# Refining a minibinder against a Lentimicrobium DUF4174 protein

The target is a DUF4174 domain-containing protein from Lentimicrobium.

Target sequence: MKALVFVFLIIFYSGMNGIAQNRIQGWNTEKITSIQVELTSPDSETEIYIFNTKQDIDTIISFLKNIDFRELNGNSIDAEVQKNNWKCKIVFQGQRDQVYLYKKSGCVGKTSFLIDDNVIENFRIMVEELLSKAQ

Starting binder sequence: SEREETLAEVFEALELFKDGQDDAGYEMLKAIMKKFNLTREELKEYIHEAALLLAAKYGMSAIRVRVPDQ

All structures and outcomes here are computed predictions, not measurements, and real binding may differ.

## The binder's strand and third helix

The first variant combines binder substitutions S61→N and V65→N, and its predicted binding is far weaker than that of the start. Originally, loop residue S61 and strand residue V65 make backbone hydrogen bonds with target N52 and I48, respectively. The variant cannot be placed reliably on the target. Asparagine suits a strand less well than valine, which may disturb the pairing, but either substitution could be responsible.

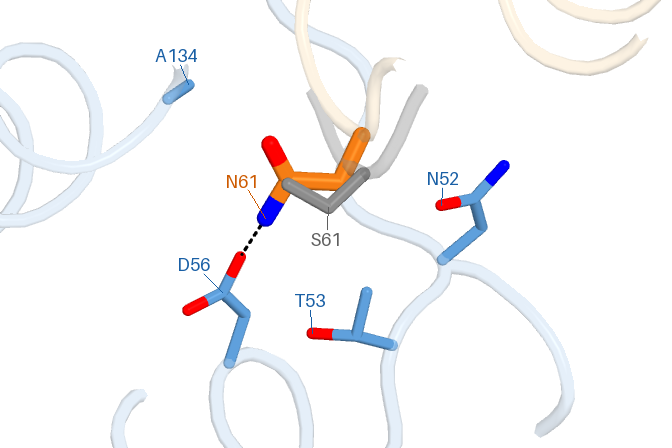
S61→N is shown with the old side chain in gray, the new one in orange, and target N52, T53, D56 and A134 in blue. Dashes in these pictures mark polar contacts in a single prediction; the discussion ignores those that don't recur across predictions.

A51→K with D69→E also gives a much poorer predicted binder than the start. A51, in the third helix, rests against target I50, while loop residue D69 only grazes target S44. No dependable bound arrangement emerges afterward. A long, charged lysine plausibly fits badly where a methyl group meets a hydrophobic side chain.

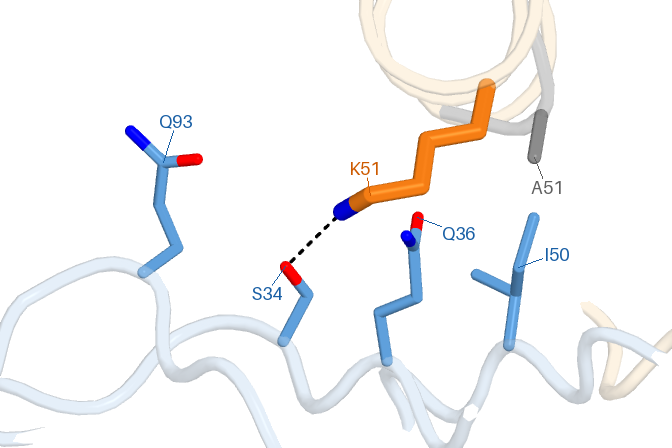
A51→K is shown with target S34, Q36, I50 and Q93.

Together, K44→E, I47→Y and R66→N are predicted to diminish binding greatly. In the starting helix, K44 lies against target E38 and I48 and forms a salt bridge with E38, and I47 just reaches target I50. On the strand, R66 leans on target E47. The new contacts are uncertain, though repulsion between binder E44 and target E38 is a reasonable suspect.

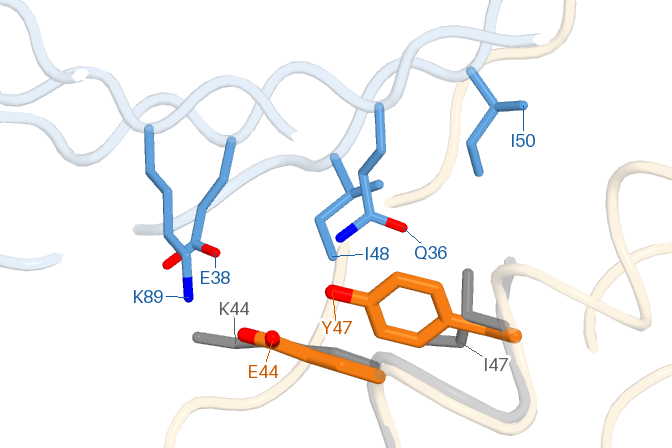
K44→E and I47→Y are laid onto the earlier design's pose, near target Q36, E38, I48, I50 and K89.

The variant carrying A51→D, M60→L and R66→H is far inferior to the start by the score. D51 still meets target I50, now placing a charge against a hydrophobic surface. Loop position 60 loses its backbone hydrogen bond to target N52, while H66 keeps contact with target E47 and adds a hydrogen bond to it. Both charged replacements for A51 occur in poor variants, suggesting a nonpolar preference, although neither is tested alone.

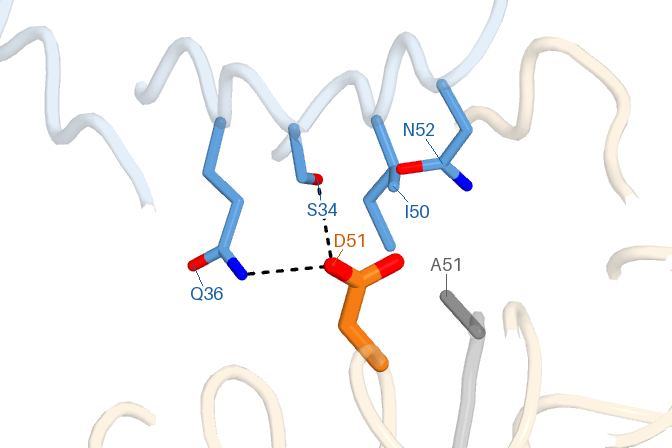
A51→D appears beside target S34, Q36, I50 and N52.

On its own, S61→V leaves predicted binding about the same. Valine preserves the backbone pairing with target N52 and adds a hydrogen bond to that residue, as binder M60 loses its own. Because serine's contact runs through the main chain, its hydroxyl is probably dispensable.

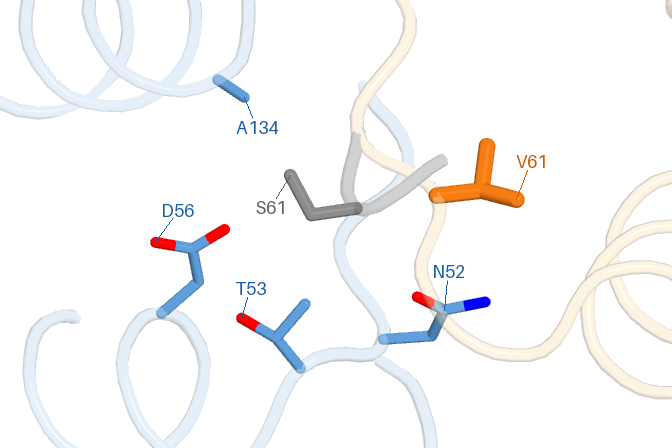
S61→V is drawn with target N52, T53, D56 and A134.

A55→G is level with the start by the score. Alanine and glycine alike barely reach target N52 from this spot in the third helix, so removing the methyl group presumably costs little. Binder I63 also loses its packing against target I50, without an evident penalty.

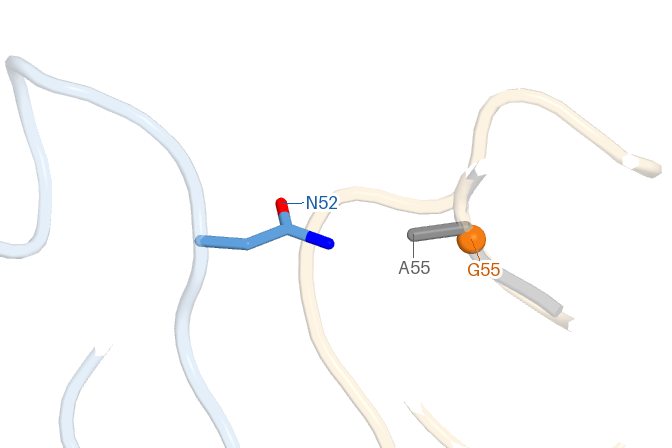
A55→G is shown near target N52.

With H48→S, the design is expected to bind about as well as before. From the third helix, histidine hydrogen-bonds to target S34 and Q36 and lies against Q36 and I50. Serine holds on only to target Q36, through hydrogen bonds, while binder L52 gains contact with target Q93. A small polar residue seems sufficient here. The start remains the best design so far.

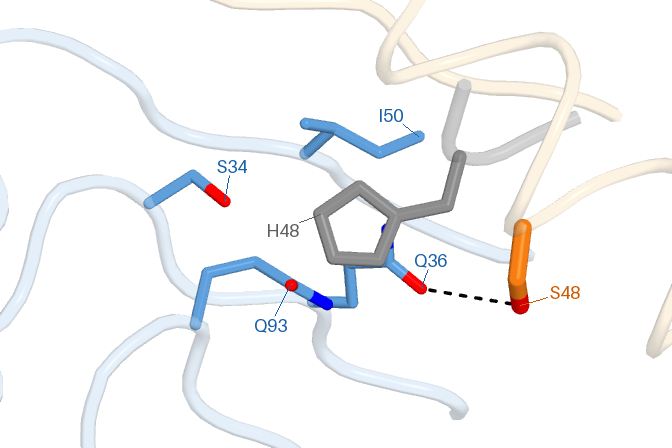
H48→S is shown among target S34, Q36, I50 and Q93.

## The strand's side chains and their neighbors

Pairing Y26→R with I63→L is predicted to boost binding. Y26, in the second helix, has no lasting target contact, whereas arginine forms a salt bridge with target E45. On the strand, leucine keeps isoleucine's backbone pairing and packing with target I50. Binder R40 also gains a hydrogen bond to the backbone of target S44. The charge pair is a tempting explanation, but this variant does not isolate it. Both substitutions are carried forward.

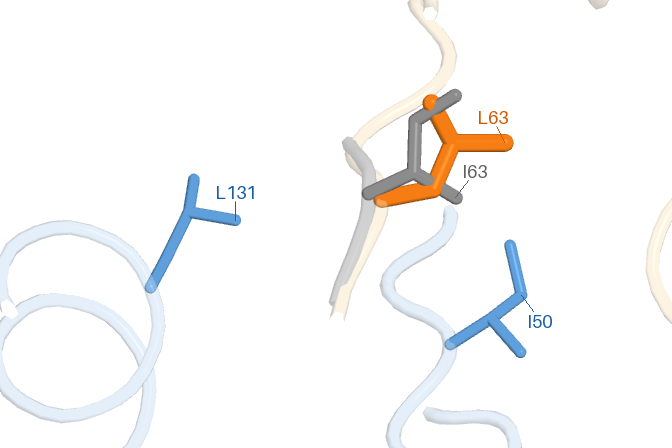
I63→L is drawn with target I50 and L131.

Adding A62→V and V65→L makes predicted binding much weaker than in the best design so far. Both strand positions actually gain contacts. A62 touches target F51, and valine extends to L131 and A134 as well, while L65 adds packing to the backbone bond with target I48. These gains do not explain the result. Larger side chains may strain the fit, as binder R40 loses its bond to target S44 and binder H48 its contact with target I48.

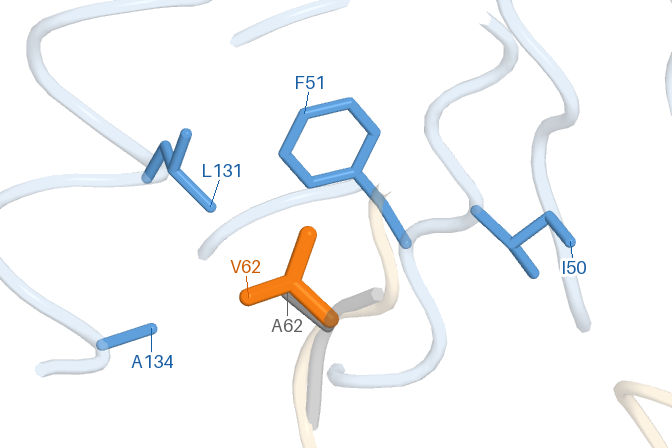
A62→V appears with target I50, F51, L131 and A134.

A variant with H48→N, A55→E and R64→N is expected to be a far weaker binder. Beforehand, H48 engages target Q36 and I48, and A55 brushes target N52. R64 stretches from the strand across target E47, Y49 and L131 and forms a salt bridge with E128. The variant has no trustworthy placement. Short, neutral asparagine is unlikely to replace arginine's reach and charge, though the helix substitutions may also contribute.

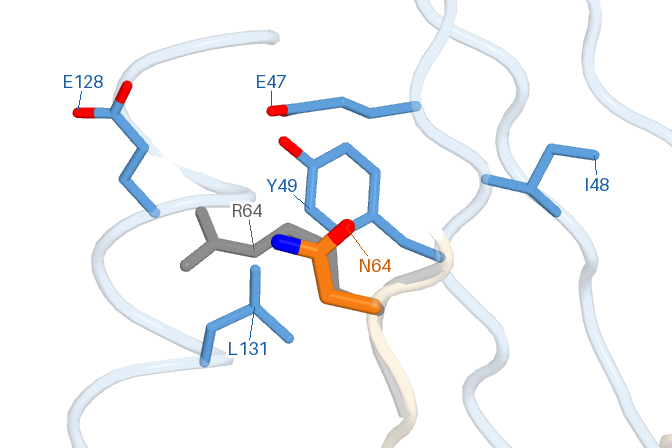
R64→N is shown with target E47, I48, Y49, E128 and L131.

The single substitution M60→I yields a better predicted binder and is kept. This loop position makes the same backbone hydrogen bond to target N52 before and after, and elsewhere binder R66 loses a salt bridge with target E47. The contacts therefore do not account for the gain. One possibility is that the branched isoleucine steadies the loop leading into the strand.

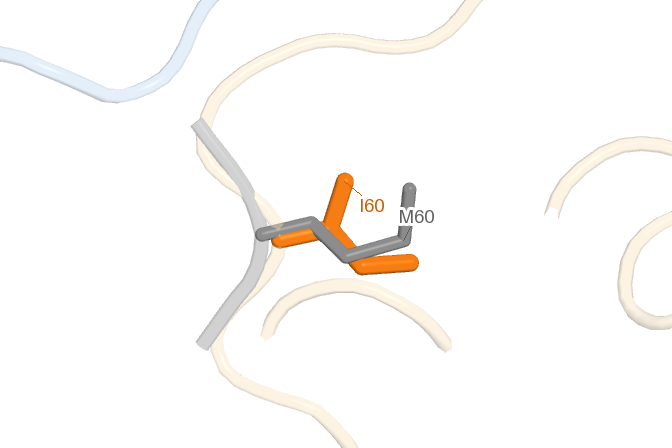
M60→I is shown with no target residue close enough to draw.

When I47→K, A55→Y and R64→K are made together, the result is far inferior by the score. In the best design so far, I47 sits against target I48, A55 skims target N52, and R64 lies across target E47, Y49 and L131. How the variant would dock is unclear. Lysine preserves the charge at 64 but lacks arginine's flat end group, and at 47 it puts a charge into a hydrophobic contact. Either change, or the bulky tyrosine, could matter.

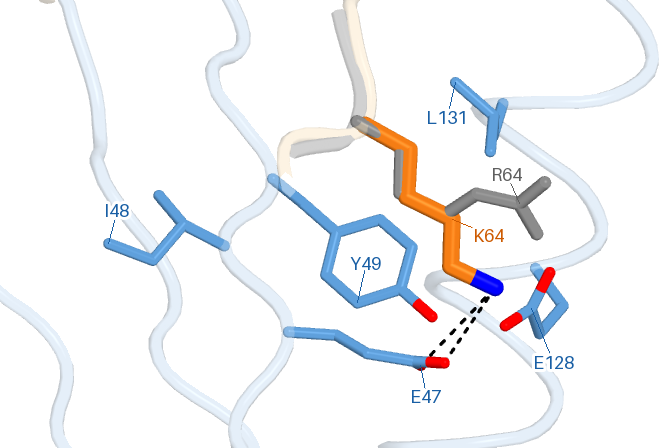
R64→K is drawn beside target E47, I48, Y49, E128 and L131.

## Packing near the two ends of the strand

Predicted binding is stronger with A55→L, L63→I and V67→L. Leucine at 55 packs against target N52, which alanine scarcely reaches. Position 63 returns to its starting residue and keeps its contacts with target I50. In the loop after the strand, L67 retains valine's backbone bond to target T46 and its packing against T46 and I48. Binder R64 regains its salt bridge with target E128, while R40 loses its hydrogen bonds to target S44 and T46. Fuller packing may underlie the gain, but the credit cannot be divided. All three substitutions are carried forward.

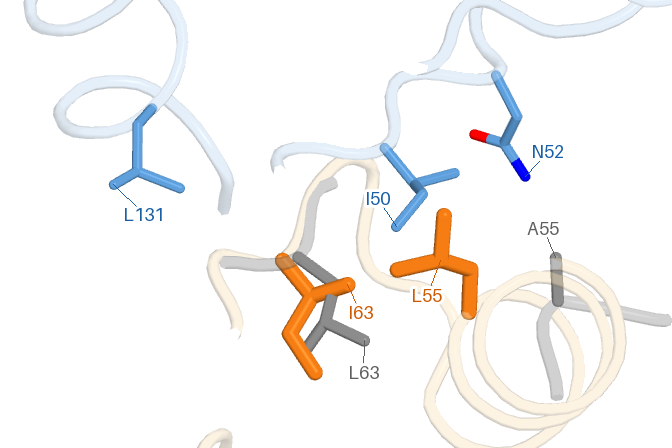
L63→I and A55→L are shown with target I50, N52 and L131.

L67→G produces a poorer predicted binder. Glycine maintains the backbone bond with target T46 but has no side chain to cover target T46 and I48, and binder K44 also loses contact with I48. Since this substitution comes alone, it is good evidence that the side chain matters, probably through nonpolar packing or by limiting the loop's flexibility.

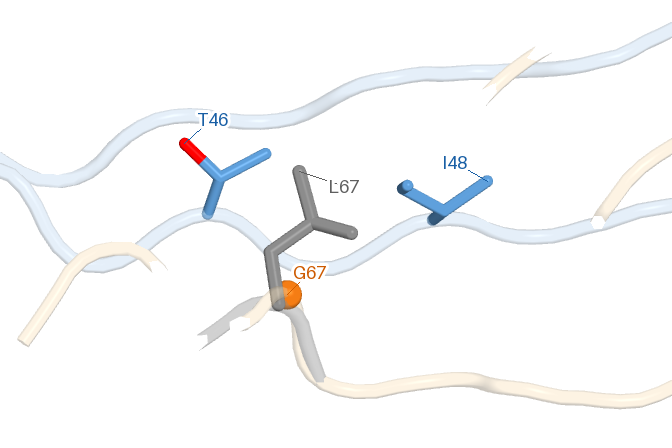
L67→G appears next to target T46 and I48.

Two substitutions in the third helix, A50→V and L55→I, are predicted to diminish binding. Binder position 50 makes no persistent target contact in either form, and isoleucine at 55 meets target N52 as leucine does. The contacts leave the decline unexplained. Both new residues branch close to the backbone, which generally suits a helix less well and may be the cost here.

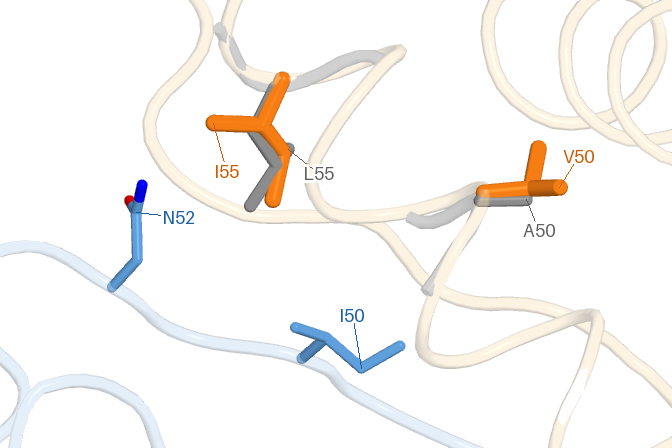
L55→I and A50→V are drawn with target I50 and N52.

## Along the strand and around the rim

The combination of R64→H and R66→N is expected to be a much weaker binder than the best design so far. H64 still touches target E47, Y49 and L131 but lacks the salt bridge with E128. Both new residues hydrogen-bond to target E47, and N66 also bonds to the backbone of target T46. Meanwhile, binder R26 loses its salt bridge with target E45. The added hydrogen bonds apparently cannot make up for removing positive charge beside this acidic surface.

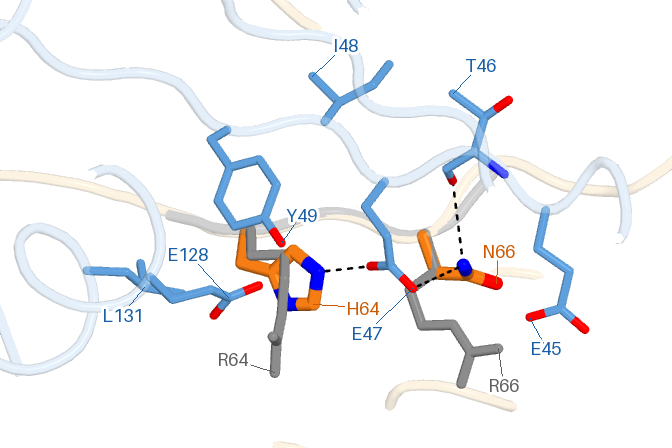
R64→H and R66→N are shown with target E45, T46, E47, Y49, E128 and L131.

R26→M makes little difference to predicted binding and is not kept. The salt bridge with target E45 disappears, and methionine finds no stable partner on the target. Binder D69 also ceases to sit near the like-charged target E45, which might offset the loss. The bridge thus looks dispensable in this design, a reason for caution in crediting it with the earlier gain.

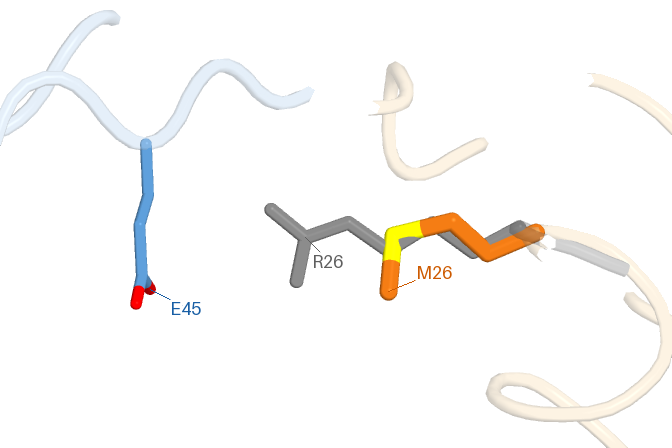
R26→M is shown near target E45.

With A62→Q and L67→I, predicted binding is far weaker. Glutamine keeps alanine's contact with target F51, reaches L131 and A134, and hydrogen-bonds to the backbone of target L130. I67 preserves leucine's contacts with target T46 and I48. However, binder R64 loses both its salt bridge with target E128 and its packing against L131. A larger residue at 62 may displace more useful interactions, although an effect of I67 cannot be excluded.

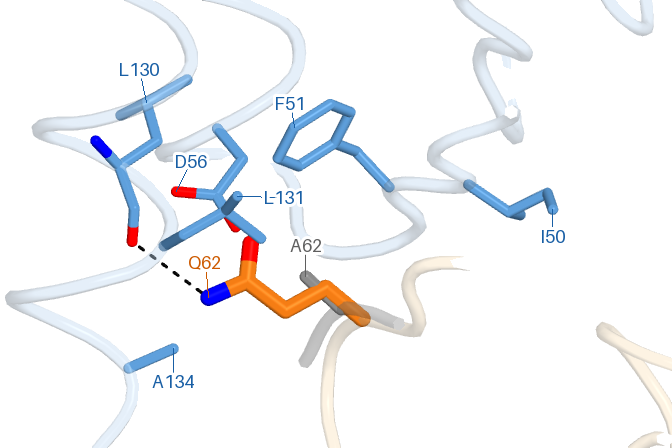
A62→Q appears among target I50, F51, D56, L130, L131 and A134.

E2→R together with D69→E matches the best design so far by the score, give or take a little. Position 2, in the first helix, has no regular target contact with either residue. E69 avoids the close approach of D69 to target E45 but gains no partner, suggesting that this repulsion costs little. Neither substitution is kept.

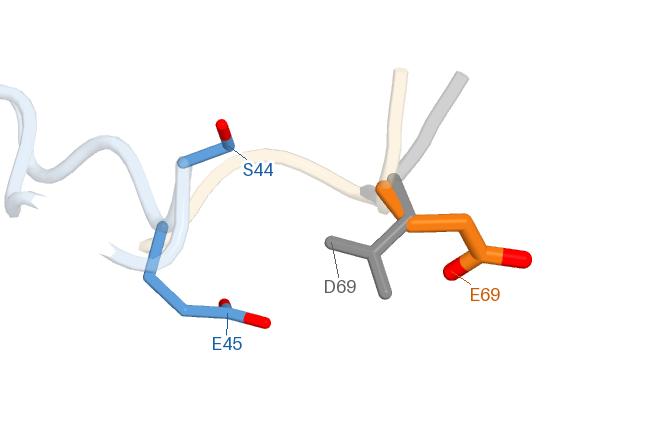
D69→E is drawn with target S44 and E45.

## The interface as a whole

The best design overall differs from the start by Y26→R, A55→L, M60→I and V67→L, with position 63 back at isoleucine. It is expected to be a far stronger binder than the starting design, and its interface is predicted with confidence.

Final binder sequence: SEREETLAEVFEALELFKDGQDDAGREMLKAIMKKFNLTREELKEYIHEAALLLLAKYGISAIRVRLPDQ

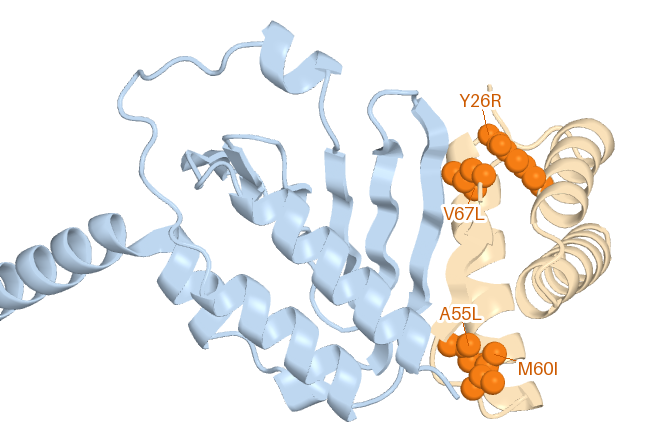
The whole final complex is shown with the target in pale blue, the binder in pale orange, and side chains that differ from the start as orange spheres.

The predictions favor a binder that pairs its backbone with the target's, joining binder positions 61, 63, 65 and 67 to target N52, I50, I48 and T46, respectively. Along this stretch they favor isoleucine or leucine at 63, valine at 65, and a nonpolar side chain such as leucine at 67. Just before it, isoleucine is preferred to methionine at 60. The evidence at 60 and 67 is the most direct, because it comes from single substitutions.

Around that pairing, the favored designs meet the target's acidic residues with long, positive side chains: binder K44 at target E38, R66 at target E47, and R64 at target E128, where arginine also covers target Y49 and L131. They keep small alanines at 51 and 62, against target I50 and F51, and the best places leucine at 55 against target N52. Binder positions 26, 48 and 61 each tolerate at least one different side chain.

The predictions argue against glycine at 67. Less certainly, since these changes come only in combinations, they also argue against charge at 51, extra bulk at 62, and replacing K44, I47, R64, V65 or R66. Added contacts alone are a poor guide on this target, where several variants gain them and still have much weaker predicted binding.